Scientist: How does a small protein cover a greasy helix while also satisfying the basic and aromatic residues beside it? That is the problem at this site on protoporphyrinogen IX dehydrogenase [quinone] from Synechococcales.

The target is: MFWRKSKLLILYSTVDGHTKDICNYIYKKLKGRKKVSIISVEDSDKYDLSDFEEIVIGASVRYGYHRKNVYKFIQQNIEKLEQVKTAFFSLNLTARKTEKSTPETNPYVIKFLKKVKWEPTIKEVFAGRLDYPSLDTLNKLAILFIMFITNGPKDTSKTYELTDWKKVDNLIKSISKF

The starting minibinder is: GFEDLFKFSEGMSPFEAFLEYFKDKPELLATFLKEFKKALNGEDPEKSAEEFKKKAKELEGDEFPLKIEALAN

Folding the sequences together gives this model.
């Protein structure tokens, strides 16, 4: 049995530490089997996508939408993305709720993929991390108000690790089979 | 629409996003600022958030929690 490592590009959209942490975790788990590159989507114009056989895109939601840069990247590269194996994952706190915890039930994943008119090979959604202690006073209270309205985590002394890491490992297993 | 939210959502903090969301809703903005000021002044912030939730639901109806949850990212 003899093969070469496939070339995988992982792009993240945001300066969000948790989105990048998930991408680094994917890299760490796959670097023995694939030739993996990780970049911010903002740097994508510096790379020739024809060099890559597989593409993973991770993006977090802000203010109801994924960032403009990931929307723009997908639209500009849709023909290439439809020709290779792809995975998309979204990070948004609504996925903490069971009824919104899959890409088929999460309203922000559904809305985004419909808008960009793209069907990735694999899609997922993770809830992310709510780190109250890291927030300044104004934003800590703003998030608390949101969590009261939406029945989310309310203890402002805590960091809530809401991502289901078993789902992350399952995503990695699926990507490994590209 | 979708493009309009692109103009406002990039780089906003959660607090800024609340102010932007409420700017065209004067009763909701006034209620938010009243309850938020109480929370800032060392009152029970959970009580202030609960009072805001009650009033906001009255003013905006059943879809309000869905609209607001997106601001939390």
């Amino acid at each position: 049995m003899f093969w070469r490592k496939s070339k995988l590009l992982i792009l993240y959209s945001t300066v969000d530490g948790h989105t990048k942490d998930i991408c680094n975790y994917i890299y760490k788990k796959l670097k023995g089997r694939k030739k993996v590159s990780i970049i911010s989507v903002e740097d994508s114009d510096k790379y020739d996508l024809s060099d890559f056989e597989e593409i993973v895109i991770g993006a977090s939601v802000r203010y109801g939408y994924h960032r403009k840069n990931v929307y723009k990247f997908i639209q500009q590269n849709i023909e290439k993305l439809e020709q290779v194996k792809t995975a998309f994952f979204s990070l948004n706190l609504t996925a903490r709720k069971t009824e919104k915890s899959t890409p088929e039930t999460n309203p922000y994943v559904i809305k985004f993929l419909k808008k960009v008119k793209w069907e990735p090979t694999i899609k997922e959604v993770f809830a992310g991390r709510l780190d109250y202690p890291s927030l300044d006073t104004l934003n800590k209270l703003a998030i608390l108000f949101i969590m009261f309205i939406t029945n989310g985590p309310k203890d402002t002394s805590k960091t809530y690790e809401l991502t289901d890491w078993k789902k992350v490992d399952n995503l990695i297993k699926s990507i490994s089979k590209f | 629409g979708f493009e309009d939210l692109f103009k406002f959502s990039e780089g906003m903090s959660p607090f800024e996003a609340f102010l932007e969301y409420f700017k065209d809703k004067p009763e909701l903005l006034a209620t938010f600022l009243k309850e938020f000021k109480k929370a800032l002044n060392g009152e029970d912030p959970e009580k202030s958030a609960e009072e805001f939730k009650k009033k906001a639901k009255e003013l905006e109806g059943d879809e309000f929690p869905l609209k607001i949850e997106a601001l939390a990212n």

Colleague: It must bury nonpolar surface without stranding charges. All structures and binding effects here are computed, not measured.

Scientist: How would you categorise the binder mutant L40->F with I68->V?

Colleague: Predicted to reduce affinity, so the starting design stays. Binder L40 rests on target L138 and L141, and I68 on target I146. The mutant has no reliable pose, so its contacts cannot explain the loss.

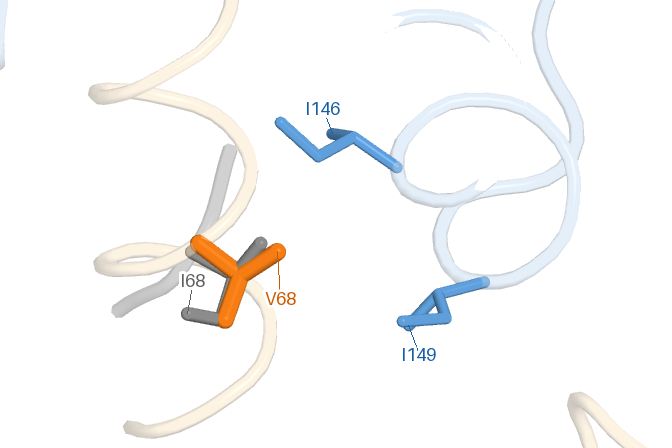
I68->V is shown with the old side chain gray, the new one orange, and target I146 and I149 blue. Throughout, dashed lines are the polar contacts of just the one model drawn; the text follows the consensus of the predictions, so the two can differ.

Scientist: Would F2->E with E60->D compromise the binder's hold?

Colleague: Yes, the predicted hold loosens. F2 lies against target Y71 and K115, whereas E2 finds no lasting partner, and position 60 has none either way. The binder shifts, plausibly because an aromatic anchor is gone.

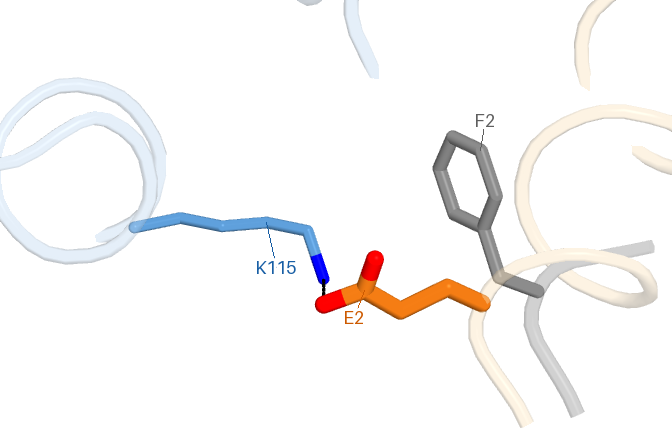
F2->E is shown near target K115, with the old binder laid onto the new pose.

Scientist: Is the binder improved by S9->P with F52->L?

Colleague: It appears not; predicted binding hardly changes, and neither swap is kept. Position 9 only grazes the target either way. L52 retains target F145 and I149 and adds F148, suggesting that an aliphatic side chain can serve here.

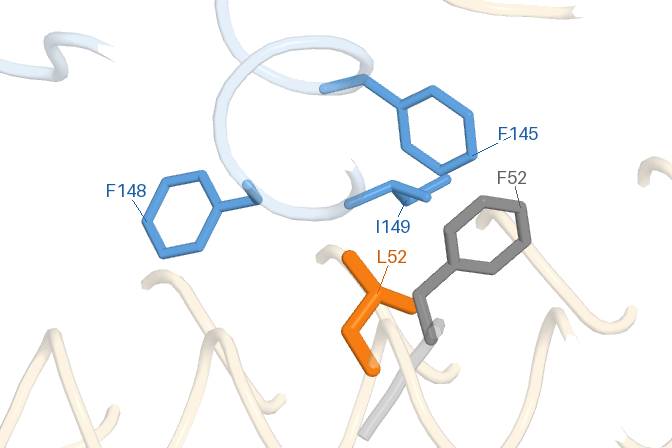
F52->L is shown with target F145, F148 and I149, the old binder overlaid on the new pose.

Scientist: Does I68->W weaken binding?

Colleague: Yes, it is predicted to. Tryptophan keeps target I146 and reaches I149, but binder P65 loses that same I149, and E50 loses target F148. The bulky ring may crowd its neighbours.

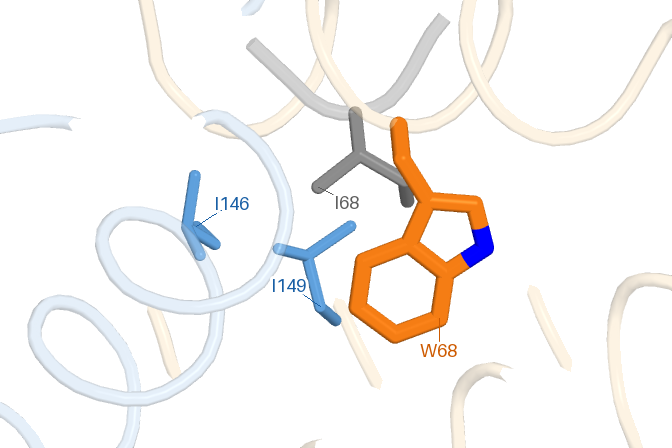
I68->W is shown with target I146 and I149.

Scientist: Briefly, what is the expected effect of L66->E with L71->F?

Colleague: Expected to enhance binding, making this the best design so far. Position 66 trades a backbone hydrogen bond to target Y108 for a salt bridge with target K100, while F71 keeps leucine's contact with target Y63. Charge pairing, aromatic packing or both could be responsible.

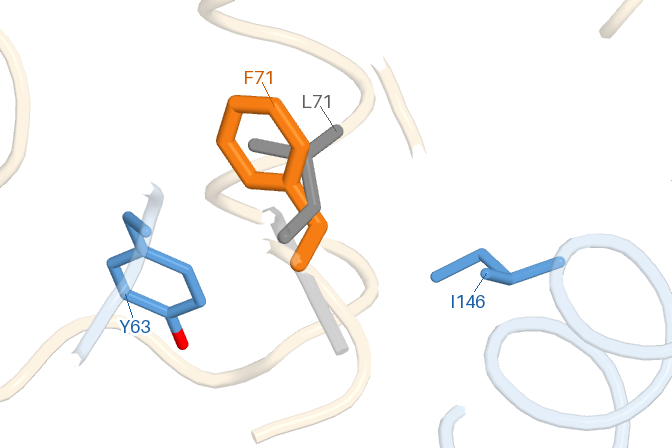
L71->F is shown with target Y63 and I146.

Scientist: On that background, how would you classify F8->E with E69->Y?

Colleague: Affinity-reducing, by prediction. Position 8 lets go of target Y63. Y69 hydrogen-bonds to target R96 and the L93 backbone, but forfeits glutamate's salt bridges to target R96, K97 and K100. The new bonds apparently cannot repay the combined losses.

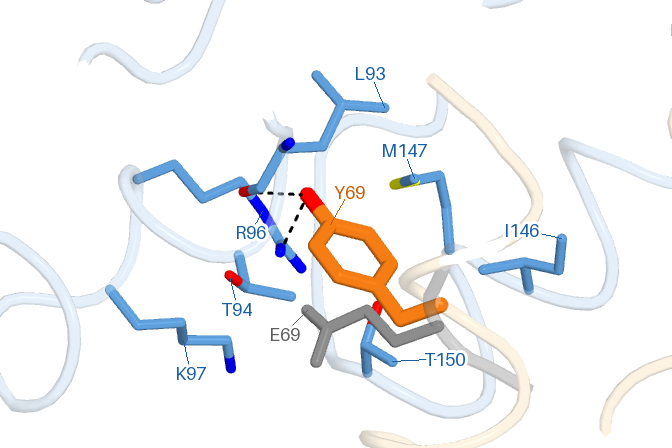
E69->Y is shown with target L93, T94, R96, K97 and T150.

Scientist: Would L40->F with E69->M loosen the hold?

Colleague: Yes, the modelled hold is far weaker. F40 loses leucine's contacts with target L138 and L141, M69 keeps only target T150, and the pose shifts. A neutral methionine cannot replace the salt bridges, though either swap may contribute.

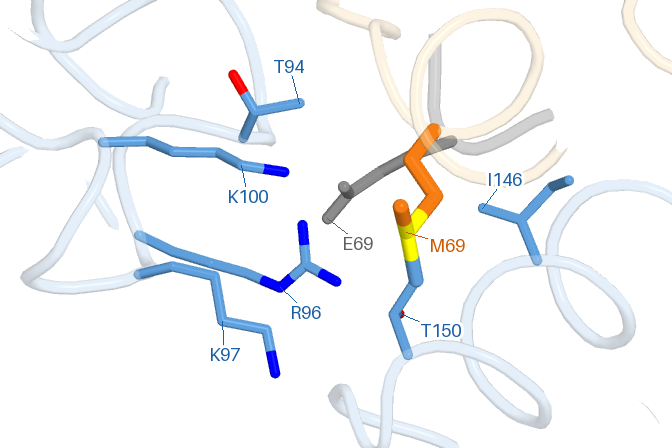
E69->M is shown with target R96, K97, K100 and T150.

Scientist: Does S48->A with E50->Q improve the binder?

Colleague: It appears so in the prediction, and this becomes the best design so far. A48 touches target F145 as serine does, and Q50 hydrogen-bonds to the backbone of target F148, where E50 has no stable contact. Shedding a hydroxyl and a charge may suit this greasy helix, but the effects are not separated.

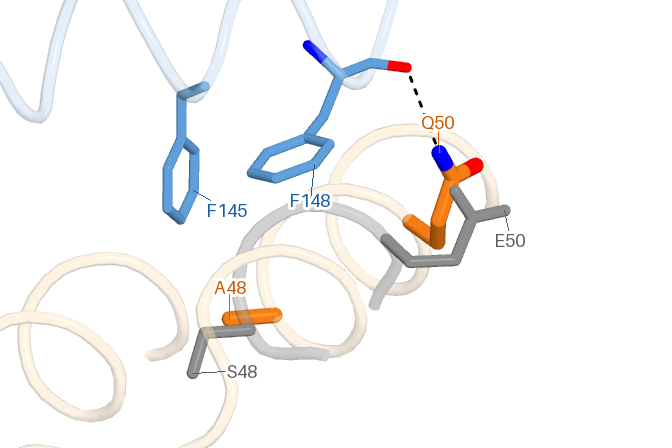
S48->A and E50->Q are shown with target F145 and F148.

Scientist: With those carried forward, does F8->L with E35->Y weaken binding?

Colleague: Yes, computed binding falls. Y35 extends from target F145 to L141 and F148 and adds hydrogen bonds to the target backbone, but binder F36 and A39 lose F145. L8 also fails to hold target Y63. The tyrosine may merely displace existing packing.

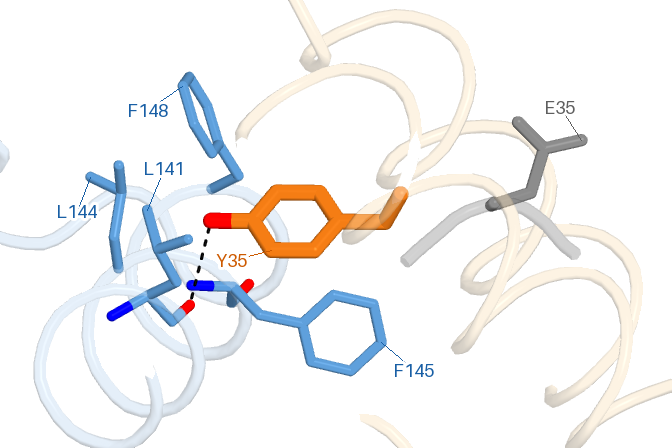
E35->Y is shown with target L141, L144, F145 and F148.

Scientist: In short, what should F36->L with Q50->K do?

Colleague: It is expected to have essentially no effect, so neither swap stays. L36 keeps target L141 and F145 but drops L138 and A142, and K50 rests against target F148 without the hydrogen bond. Binder F32 picks up target A142 and F145, perhaps compensating.

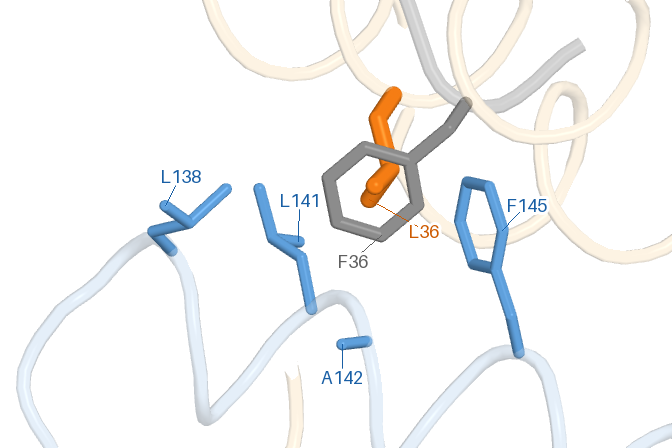
F36->L is shown with target L138, L141, A142 and F145.

Scientist: Which category fits F8->E with E10->M?

Colleague: Predicted to be affinity-reducing. In the best design so far, F8 meets target Y63 and E10 forms a salt bridge with target R67. E8 has no settled partner and M10 only brushes the surface, so the loop seems to lose both attachments.

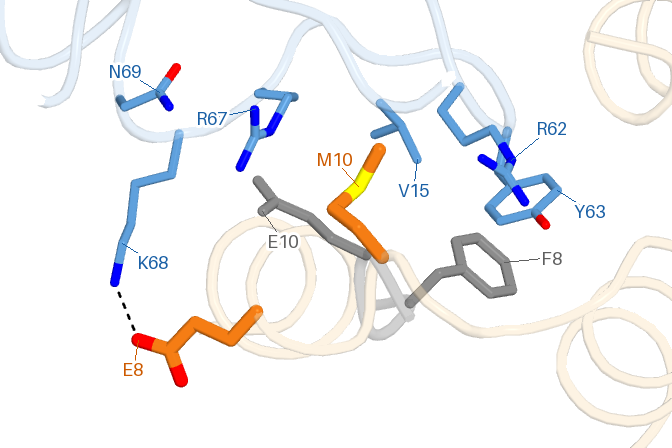
E10->M and F8->E are shown with target R62, Y63, R67 and K68.

Scientist: Is F6->Q with E66->K likely to compromise the hold?

Colleague: Yes, that is the prediction. Q6 keeps most of phenylalanine's neighbours and hydrogen-bonds to the backbone of target H66, but loses target R67. K66 gives up the salt bridge with target K100, and like charges may repel there.

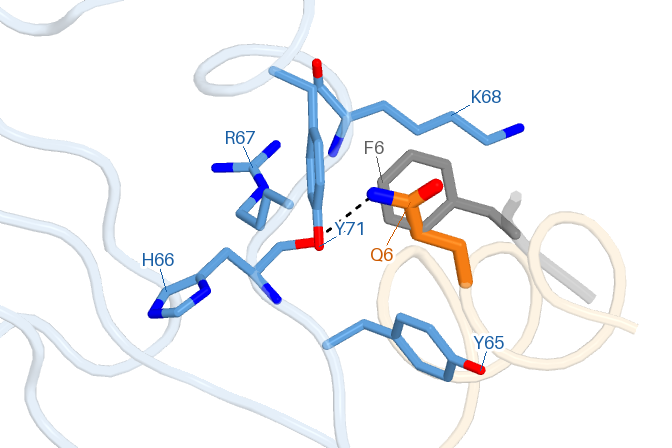
F6->Q is shown with target Y65, H66, R67, K68 and Y71.

Scientist: Is the binder better with E3->Y and F18->S?

Colleague: It appears not; predicted binding worsens greatly. Y3 reaches target K68 where E3 has no regular contact, but S18 scarcely reaches target I146, which F18 covers. A small polar residue probably leaves a hydrophobic gap.

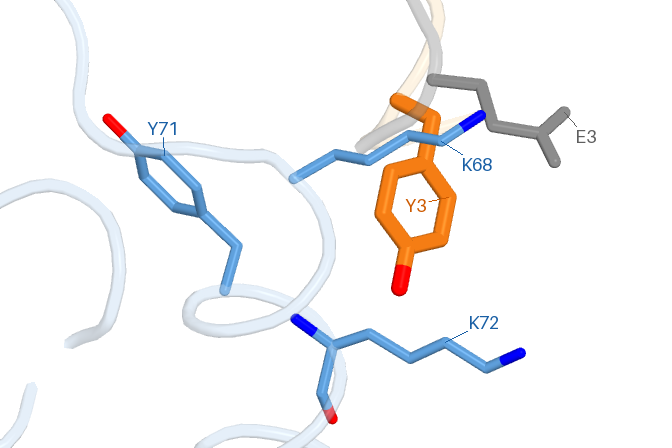
E3->Y is shown with target K68, Y71 and K72.

Scientist: Does M12->L with P65->F weaken binding?

Colleague: Yes, sharply, as modelled. L12 keeps the backbone hydrogen bond to target Y63 and adds packing there, and F65 retains target I149, so the local contacts explain little. Elsewhere, binder F8 loses Y63 and E66 loses its bridge to target K100. Replacing proline might disturb that binder helix.

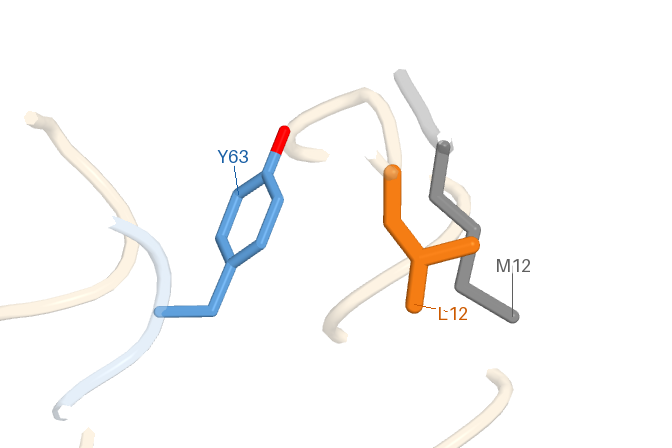
M12->L is shown with target Y63.

Scientist: What is the short answer for F18->L?

Colleague: Expected to enhance binding, and the swap is kept. Leucine touches target I146 just as phenylalanine does, while binder I68 gains target I146 and I149. A smaller, still hydrophobic side chain may let its neighbour settle closer.

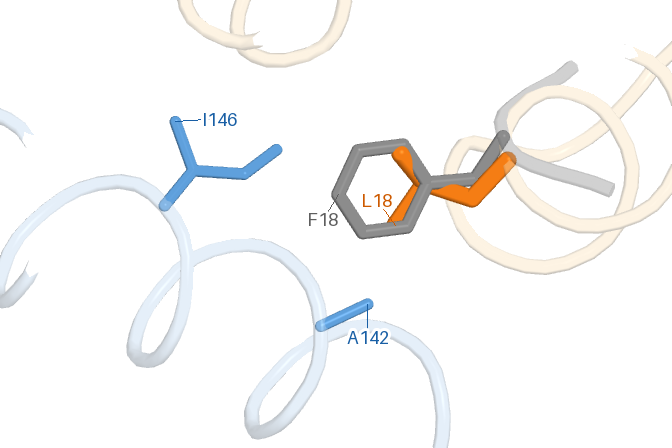
F18->L is shown with target A142 and I146.

Scientist: Which design is best overall?

Colleague: The one carrying F18->L, S48->A, E50->Q, L66->E and L71->F, which is predicted to bind far better than the start.

Its sequence is: GFEDLFKFSEGMSPFEALLEYFKDKPELLATFLKEFKKALNGEDPEKAAQEFKKKAKELEGDEFPEKIEAFAN

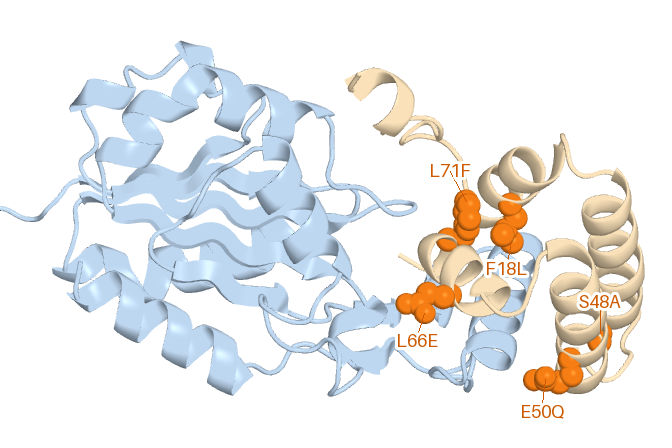
The final complex is shown with the target pale blue, the binder pale orange, and side chains that differ from the start as orange spheres.

Scientist: What does this target want from a binder?

Colleague: The predictions favor closely fitted hydrophobic cover for the target helix from L138 to I149, supplied by binder L18, F36, L40, A48, F52, P65 and I68, with Q50 bonding to the target backbone. Bigger is not reliably better: single swaps favor leucine over phenylalanine at 18 and isoleucine over tryptophan at 68. Leucine also seems tolerated at 36 and 52.

Around that core, they favor acids facing basic residues, with binder E66 and E69 at the target's R96, K97 and K100 patch and E10 at target R67. They also favor aromatic rings against tyrosines, with binder F2 and F6 at target Y71, and F8 and F71 at target Y63. These preferences come from paired swaps and are less certain. The predictions argue against removing those acids or rings, making position 18 small and polar, or adding bulk that displaces a neighbour.